User: The target is tyrosine decarboxylase from Mesangiospermae, possibly a single domain of it.

Target sequence (residues unprefixed): MWLVLRCYGIQGLRDHIRSHVRMAEAFEKMVKADERFKVVTDRKFALVCFRLRSQDKFGGADKQAANRLNRRLLEEVNAATSGPYMSSATVGGMFILRCAIGSTLTEEHHVSDAWKVVQDQATIILRNN

Starting antibody Fv (heavy chain H: and light chain L:, each numbered sequentially): VH: EVQLLESGGGLEQPGGSLRLSCVVSGFTLSDKHMNWVRQAPGKGLEWVAIISASGDKKYHADSVKGRFTISRDDSKNTLFLQMNNLRAEDTAVYYCTTFSNSGTNLRIDFWGQGTLVTVSS VL: DIVMTQSPLSLPVSPGEPASISCRSTQSLYKFRLNNLDWYLQKPGQSPQLLIYLASDRASGVPDRFSGSGSGTYFTLKISRVEAEDFGVYYCVQDLTPRLTFGQGTKLEIK

The two are predicted to dock like this:
Amino acid sequence: MWLVLRCYGIQGLRDHIRSHVRMAEAFEKMVKADERFKVVTDRKFALVCFRLRSQDKFGGADKQAANRLNRRLLEEVNAATSGPYMSSATVGGMFILRCAIGSTLTEEHHVSDAWKVVQDQATIILRNN
Amino acid sequence: EVQLLESGGGLEQPGGSLRLSCVVSGFTLSDKHMNWVRQAPGKGLEWVAIISASGDKKYHADSVKGRFTISRDDSKNTLFLQMNNLRAEDTAVYYCTTFSNSGTNLRIDFWGQGTLVTVSS
Amino acid sequence: DIVMTQSPLSLPVSPGEPASISCRSTQSLYKFRLNNLDWYLQKPGQSPQLLIYLASDRASGVPDRFSGSGSGTYFTLKISRVEAEDFGVYYCVQDLTPRLTFGQGTKLEIK
Repeated sequence: MWLVLRCYGIQGLRDHIRSHVRMAEAFEKMVKADERFKVVTDRKFALVCFRLRSQDKFGGADKQAANRLNRRLLEEVNAATSGPYMSSATVGGMFILRCAIGSTLTEEHHVSDAWKVVQDQATIILRNN
Repeated sequence: EVQLLESGGGLEQPGGSLRLSCVVSGFTLSDKHMNWVRQAPGKGLEWVAIISASGDKKYHADSVKGRFTISRDDSKNTLFLQMNNLRAEDTAVYYCTTFSNSGTNLRIDFWGQGTLVTVSS
Repeated sequence: DIVMTQSPLSLPVSPGEPASISCRSTQSLYKFRLNNLDWYLQKPGQSPQLLIYLASDRASGVPDRFSGSGSGTYFTLKISRVEAEDFGVYYCVQDLTPRLTFGQGTKLEIK
């Protein structure tokens, strides 16, 4: 933290933060473009909260089944060598995924690569579920 | 080892009734969506009825709706098909089937040997 | 209901030859990036058995000479080299909803 502020100055830090907000907007847009996922809350700064939707063919929403899928997805993505490291939260009984852009992702192509890993793991989980 | 053992088939007259049973072993019935599929002699496969693992969702093919009722008794590991107002076109081998325990794909993993129902005037 | 149409209905082949069976649906079976189409084989005198699920995934114990492909409304099952145990009737089945519908069946028979 301290060394970053000394090298960048106040304007450098402001530009760094604005870049991460733009990257989070790009990530959120990618999440919204995949019908398997839902953005759970409005994006705040560089934090995107989302979840994998339940695939119940009998028309019922089963919160516990959806939570198991999302917990598994978090585990598999965080274990992947090139995947983003994400955190989780529980909101209204829903297990959600949180991706904080800017802590480990510094360029826009890293955002696309990170999302691809999430998508690939989701595909594996859904085919095996 | 998964086993599905159907019983209750036989000869019946049009307008009659039969009750098919399917006793399962090798898995917990309450974990599985269950299904009846039939095959008329020399013909293809036709879906008849499906029941969710919880038992709260049931669907019946239009050809049997109002006449057949799928049900389950998880304490006895048994699936049922109550067949009322039988017609000649209900003549078929009836298969008890189970799905994978996922909600993503309703692929039929196991089939019983079938029980023959003959409806003849 | 979703109508499933197979072609051909009868397919004579000699052992060792390839075989190809097609299946068409009246609406797309593609939902949430999955194709809700399965293939079953019924050998003479036996109950049906699962071969392929989700259009392309082989069920446990199914040899790799069986392959499934396709998306949306058109699907293909291929056998690269037909063996004696492969003869029987093949069915495609949609499972997009709990109201399953089967194709008419394709009889793979000795030429």

All structures and binding outcomes here are computed predictions, and none comes from an assay.

Does the design with H:L106->E and L:R33->H outperform the starting one at binding?

Reply: No, it is predicted to underperform. H:L106 in CDR-H3 rests against K57, while L:R33 in CDR-L1 forms a salt bridge with D34 but lies near the like-charged R36. The variant cannot be placed reliably, so its contacts offer no explanation. The start remains the working design.

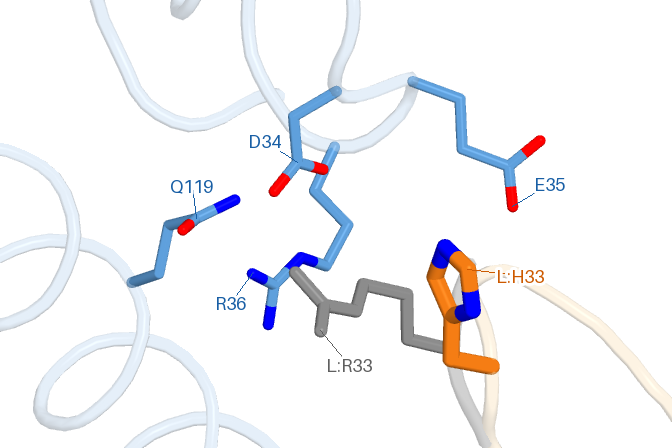
L:R33->H near D34, E35 and R36, with the old side chain gray, the new one orange and target residues blue. The close-ups each come from a single predicted structure, whose polar contacts are dashed; a bond that most other predictions lack is treated as absent in the text.

User: What verdict would you give H:T104->K?

Reply: Unfavourable; predicted binding goes down, and the replacement is dropped. This CDR-H3 threonine touches L126 and hydrogen-bonds to K57 through its backbone. The new pose is uncertain, but a long, positive lysine may be awkward so near K57.

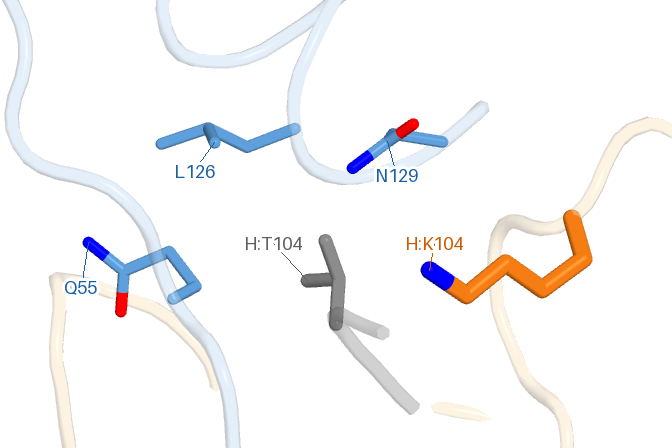
H:T104->K, laid onto the earlier pose, beside Q55, L126 and N129.

User: Is the design with L:L34->P and L:L96->A a stronger or weaker binder?

Reply: Much weaker, by prediction, so neither stays. L:L34 only grazes L126 and R127, and L:L96 in CDR-L3 grazes K57. Such light contacts don't explain the loss, and no dependable pose emerges. Proline might distort CDR-L1.

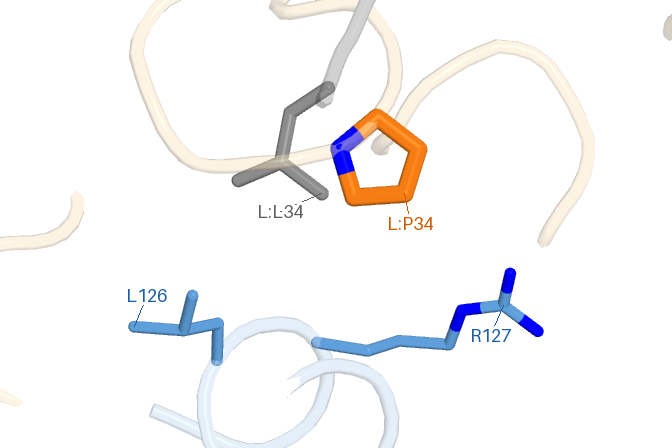
L:L34->P beside L126 and R127.

User: Would H:T104->S with L:R33->D help or hurt the interaction?

Reply: Hurt, in the prediction. L:D33 gives up the salt bridge to D34 for one with R36. H:S104 keeps the backbone bond to K57 and adds a bond to N129 but leaves L126, while H:S102 loses N129. Those losses may outweigh the better charge match with R36. The working design stays.

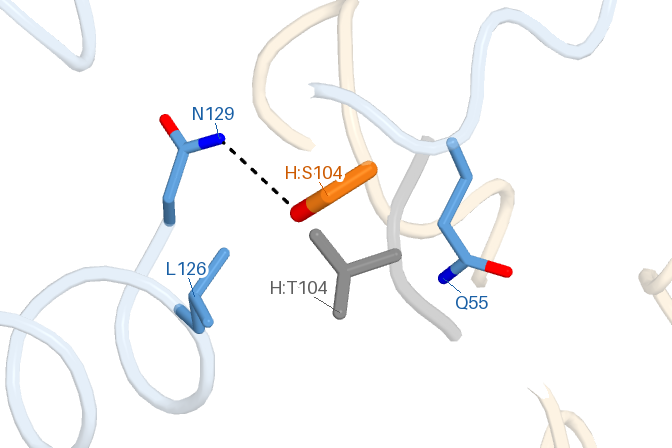
H:T104->S near Q55, L126 and N129.

User: Does L:L96->T with L:P98->G outperform the working design?

Reply: No, its predicted binding is far poorer, and both are discarded. L:L96 hardly reaches K57, but L:P98 lies against both K57 and F58. The variant's placement is unreliable; glycine could remove that nonpolar surface and loosen CDR-L3.

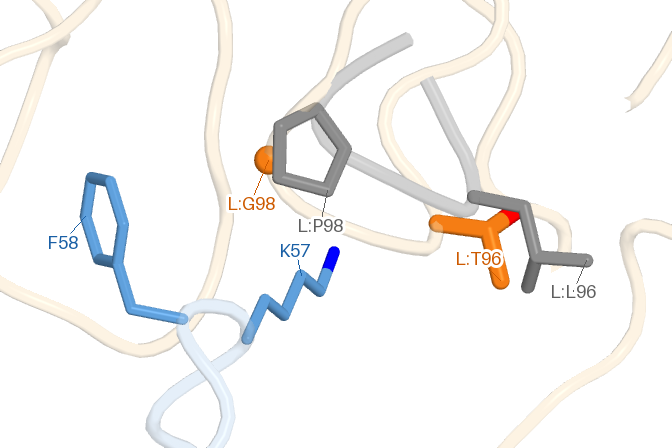
L:P98->G and L:L96->T beside K57 and F58.

User: How would you judge H:Y59->F with L:Y53->S?

Reply: Neutral; predicted binding is flat, so neither is adopted. In CDR-H2, H:F59 meets F58 as the tyrosine does, suggesting the hydroxyl is dispensable. The framework replacement gives up only a faint contact with R127. H:N105 gains a bond to the N129 backbone as H:T104 loses its bond to K57.

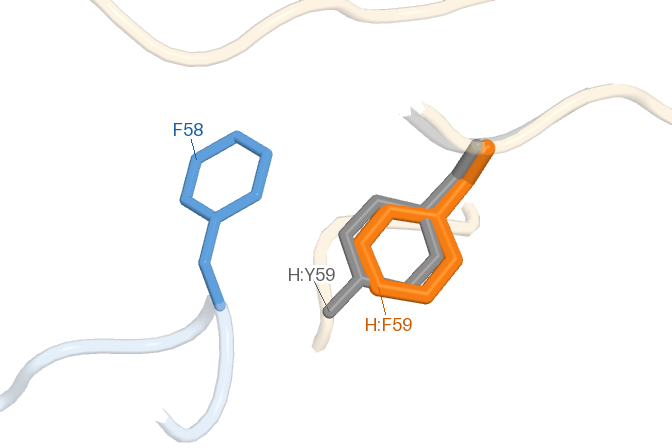
H:Y59->F beside F58, with the old binder laid onto the new pose.

User: Does H:G103->D make a stronger or weaker binder?

Reply: A stronger one, as modelled. This CDR-H3 glycine merely brushes Q55, D56, K57 and N129. Aspartate reaches A65, forms a salt bridge with the helix residue R68 and hydrogen-bonds to N129, while H:T104 gains a bond to the N129 backbone. Supplying R68 with an opposite charge probably helps. This becomes the working design.

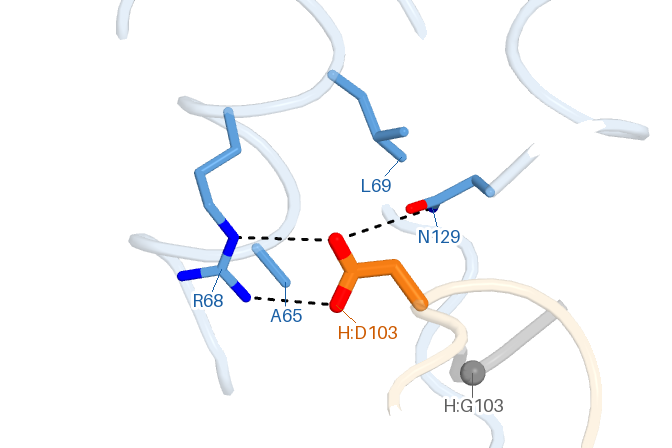
H:G103->D among A65, R68, L69 and N129.

User: Would H:T104->L help or hurt?

Reply: It is expected to hurt badly and is not kept. H:T104 now sits against Q55 and L126 and hydrogen-bonds to the backbones of L126 and N129. Leucine is larger and has no hydroxyl, which may matter here, though its pose is too uncertain to tell.

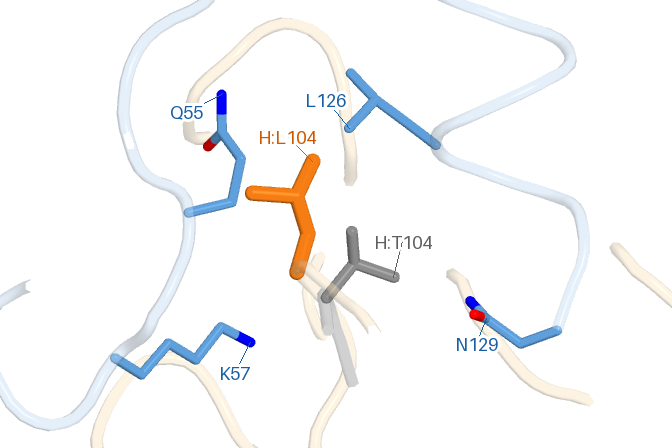
H:T104->L near Q55, K57, L126 and N129.

User: Does L:L54->D with L:P98->I outperform the working design?

Reply: No, it is predicted to fall far short, so both are dropped. L:L54 in CDR-L2 lies along R127 and bonds to it through its backbone, and L:P98 meets K57 and F58. An acid near R127 looks attractive, but it sacrifices nonpolar surface. Without a trustworthy pose, neither replacement can be singled out.

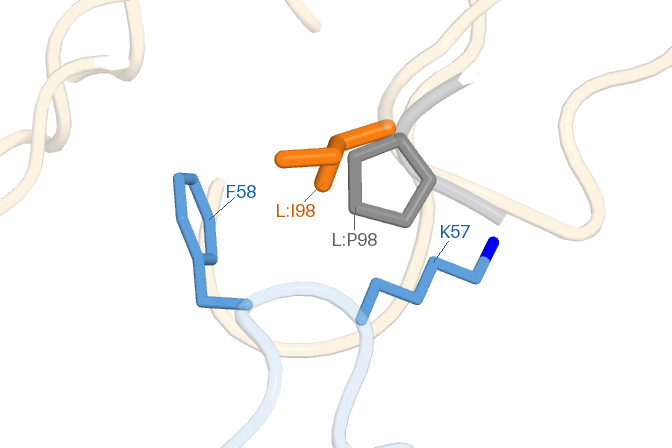
L:P98->I beside K57 and F58.

User: What is your verdict on H:Y59->E with L:F32->Y?

Reply: Unfavourable; computed binding goes down, and the working design stands. H:E59 still touches F58, though a carboxylate is probably a poor partner for that ring. L:F32 contacts E35, R36, R53 and Q55; tyrosine keeps E35 and Q55, adding a backbone bond to E35, but leaves both arginines. H:D103 and H:T104 also lose hydrogen bonds to N129.

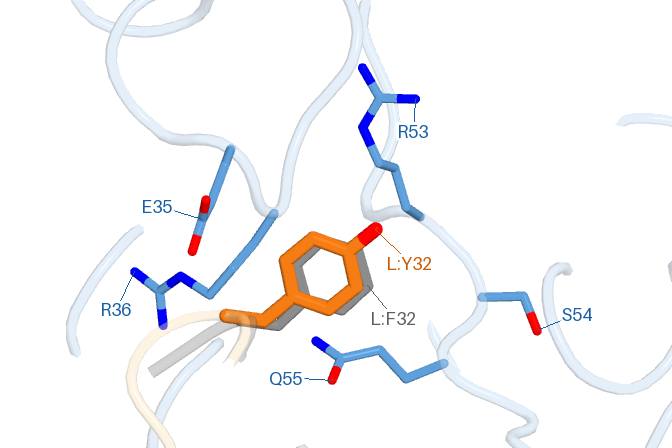
L:F32->Y near E35, R36, R53 and Q55.

User: Is H:T104->Y stronger or weaker?

Reply: Weaker in the prediction, so threonine stays. Tyrosine keeps Q55 and L126, reaches L69, and bonds to K57 and the R53 backbone. However, the bonds to the L126 and N129 backbones disappear, and H:D103 loses both R68 and N129. The large ring seems to win its contacts at its neighbour's expense.

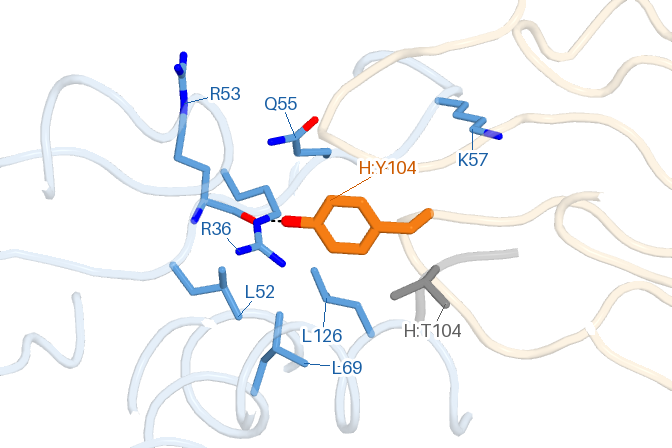
H:T104->Y among R53, Q55, K57, L69 and L126.

User: Would L:F32->L with L:L96->Y help or hurt?

Reply: Help, according to the prediction, and both enter the working design. L:L32 retains E35, R36 and R53 but releases Q55, whose backbone now bonds to L:K31. L:Y96 only skims K57, as leucine does. H:D103 gains contact with R68, although it and H:T104 lose bonds to N129. The loops may settle better overall, but neither replacement can take the credit alone.

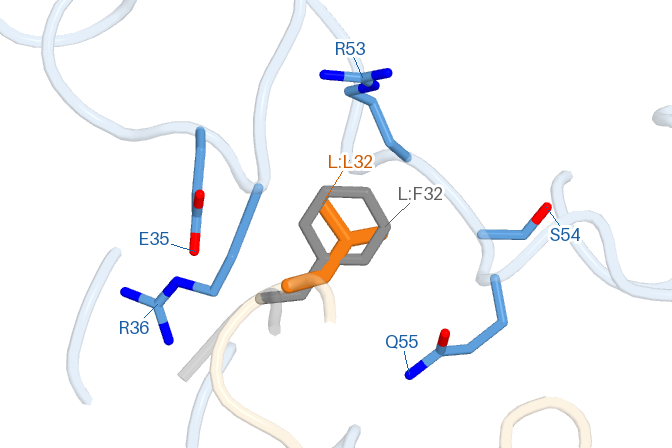
L:F32->L near E35, R36, R53 and Q55.

User: Does H:Y59->R with L:Y96->A outperform the working design?

Reply: No, it is modelled as far weaker, and neither is retained. H:R59 still meets F58 and L:A96 still skims K57. The losses lie in CDR-H3, where H:D103 loosens against R68, H:T104 leaves L126 and H:L106 leaves F58. One or both aromatic rings may support that loop indirectly.

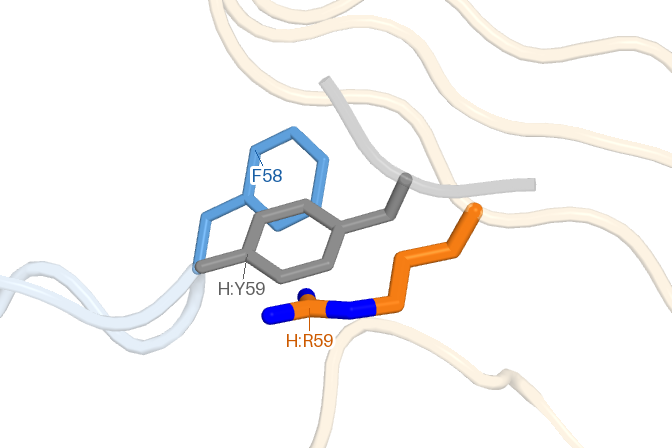
H:Y59->R beside F58.

User: What verdict does H:D103->F with L:P98->M get?

Reply: Very unfavourable; predicted binding drops sharply, so both are rejected. H:D103 contacts A65, R68 and L69, with a salt bridge to R68 and a backbone bond to N129. Phenylalanine keeps only L69, which H:T104 loses. L:M98 holds F58 but not K57. Either the lost charge pair or the lost proline could be responsible.

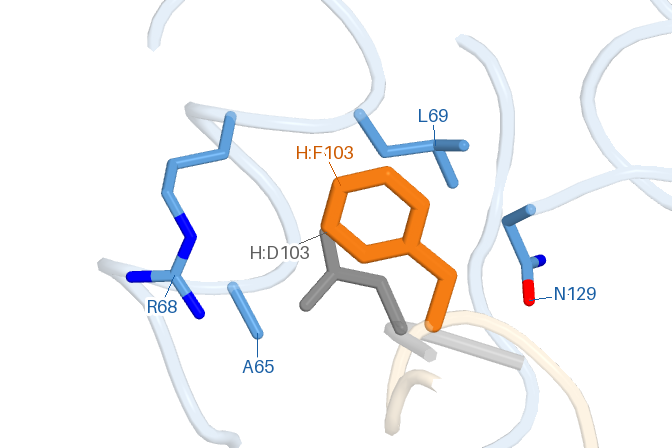
H:D103->F near A65, R68, L69 and N129.

User: Is the design with H:S52->N and L:R33->G stronger or weaker?

Reply: Stronger, as computed, and it becomes the working design. H:N52 in CDR-H2 touches F58 just as serine does. L:G33 gives up the D34 salt bridge and the backbone bond to E35, but ends the like-charge encounter with R36. L:L32 leaves R36, L:Y30 gains E35, and H:T104 gains a backbone bond to N129. Charge relief alone is a doubtful explanation, since the histidine and aspartate designs fare worse. Glycine's flexibility may contribute, as may H:N52.

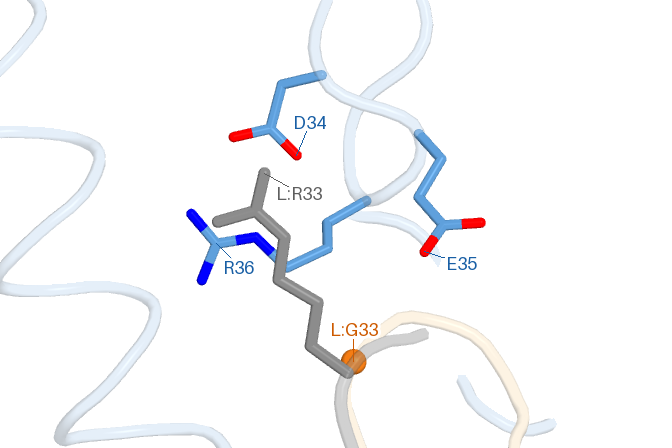
L:R33->G near D34, E35 and R36.

User: Would H:D103->Y with L:L32->V help or hurt?

Reply: Hurt, and by a large predicted margin, so neither is carried forward. H:Y103 spreads over S54, Q55, D56, D62, A65 and A66 but abandons R68, L69 and N129, and H:T104 loses L69 and its backbone bond to N129. The shorter L:V32 trades E35 and R53 for R36. Broader contact apparently cannot make up for these losses.

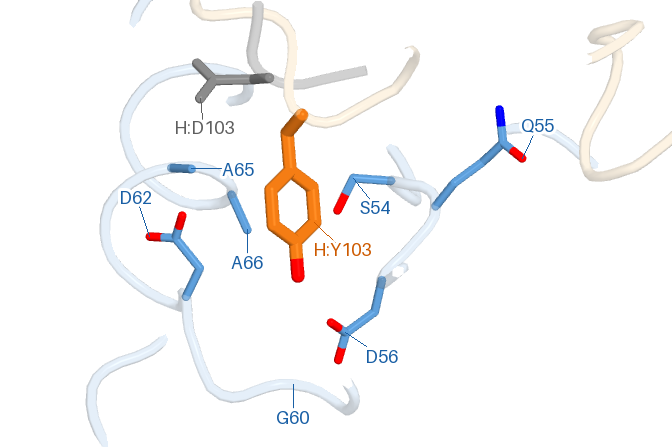
H:D103->Y near S54, Q55, D56, D62, A65 and A66.

User: Does H:R107->L outperform the working design?

Reply: No, it is predicted to underperform severely, and arginine stays. H:R107 in CDR-H3 hydrogen-bonds to the backbone of N129, which a leucine side chain cannot do. That is a plausible cause, though the variant has no well-defined pose.

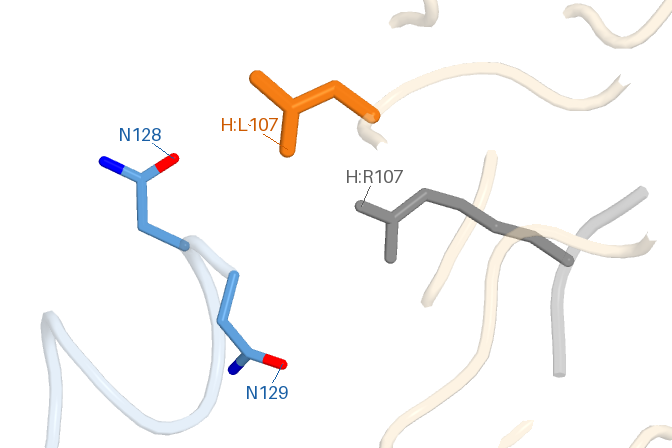
H:R107->L, laid onto the earlier pose, beside N128 and N129.

User: Which design is best overall, and what does this target want?

Reply: The best carries H:S52->N, H:G103->D, L:F32->L, L:R33->G and L:L96->Y. It is predicted to bind far better than the start, with a confidently modelled interface.

Final sequence: VH: EVQLLESGGGLEQPGGSLRLSCVVSGFTLSDKHMNWVRQAPGKGLEWVAIINASGDKKYHADSVKGRFTISRDDSKNTLFLQMNNLRAEDTAVYYCTTFSNSDTNLRIDFWGQGTLVTVSS VL: DIVMTQSPLSLPVSPGEPASISCRSTQSLYKLGLNNLDWYLQKPGQSPQLLIYLASDRASGVPDRFSGSGSGTYFTLKISRVEAEDFGVYYCVQDYTPRLTFGQGTKLEIK

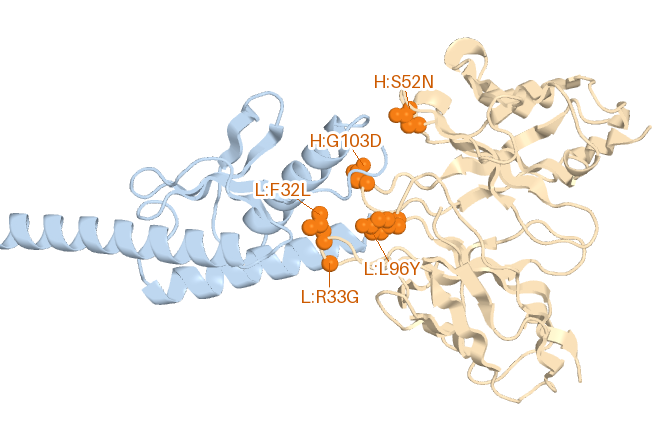
The whole final complex, with the target pale blue, the binder pale orange and side chains that differ from the start as orange spheres.

The predictions favour enclosing the target's K57 and F58 loop. F58 is surrounded by H:H33, H:I50, H:N52, H:K57, H:Y59, H:L106 and L:P98, while K57 pairs with the acidic L:D95 and bonds to L:N36. R127 is held by L:L54, L:S56 and the acidic L:D57.

In CDR-H3, they favour aspartate at H:103 facing R68, the only gain traced to a single replacement. They also favour threonine at H:104, compact enough to sit by L69 and L126 while hydrogen-bonding, and arginine at H:107 for the N129 backbone. Leucine at L:32 by E35 and R53, glycine at L:33 and tyrosine at L:96 are supported only as parts of pairs.

The predictions argue against larger side chains at H:104 and leucine at H:107. With less certainty, because these come in pairs, they also disfavour aromatic rings at H:103, charges at H:59, small residues at L:96 and any loss of the proline at L:98.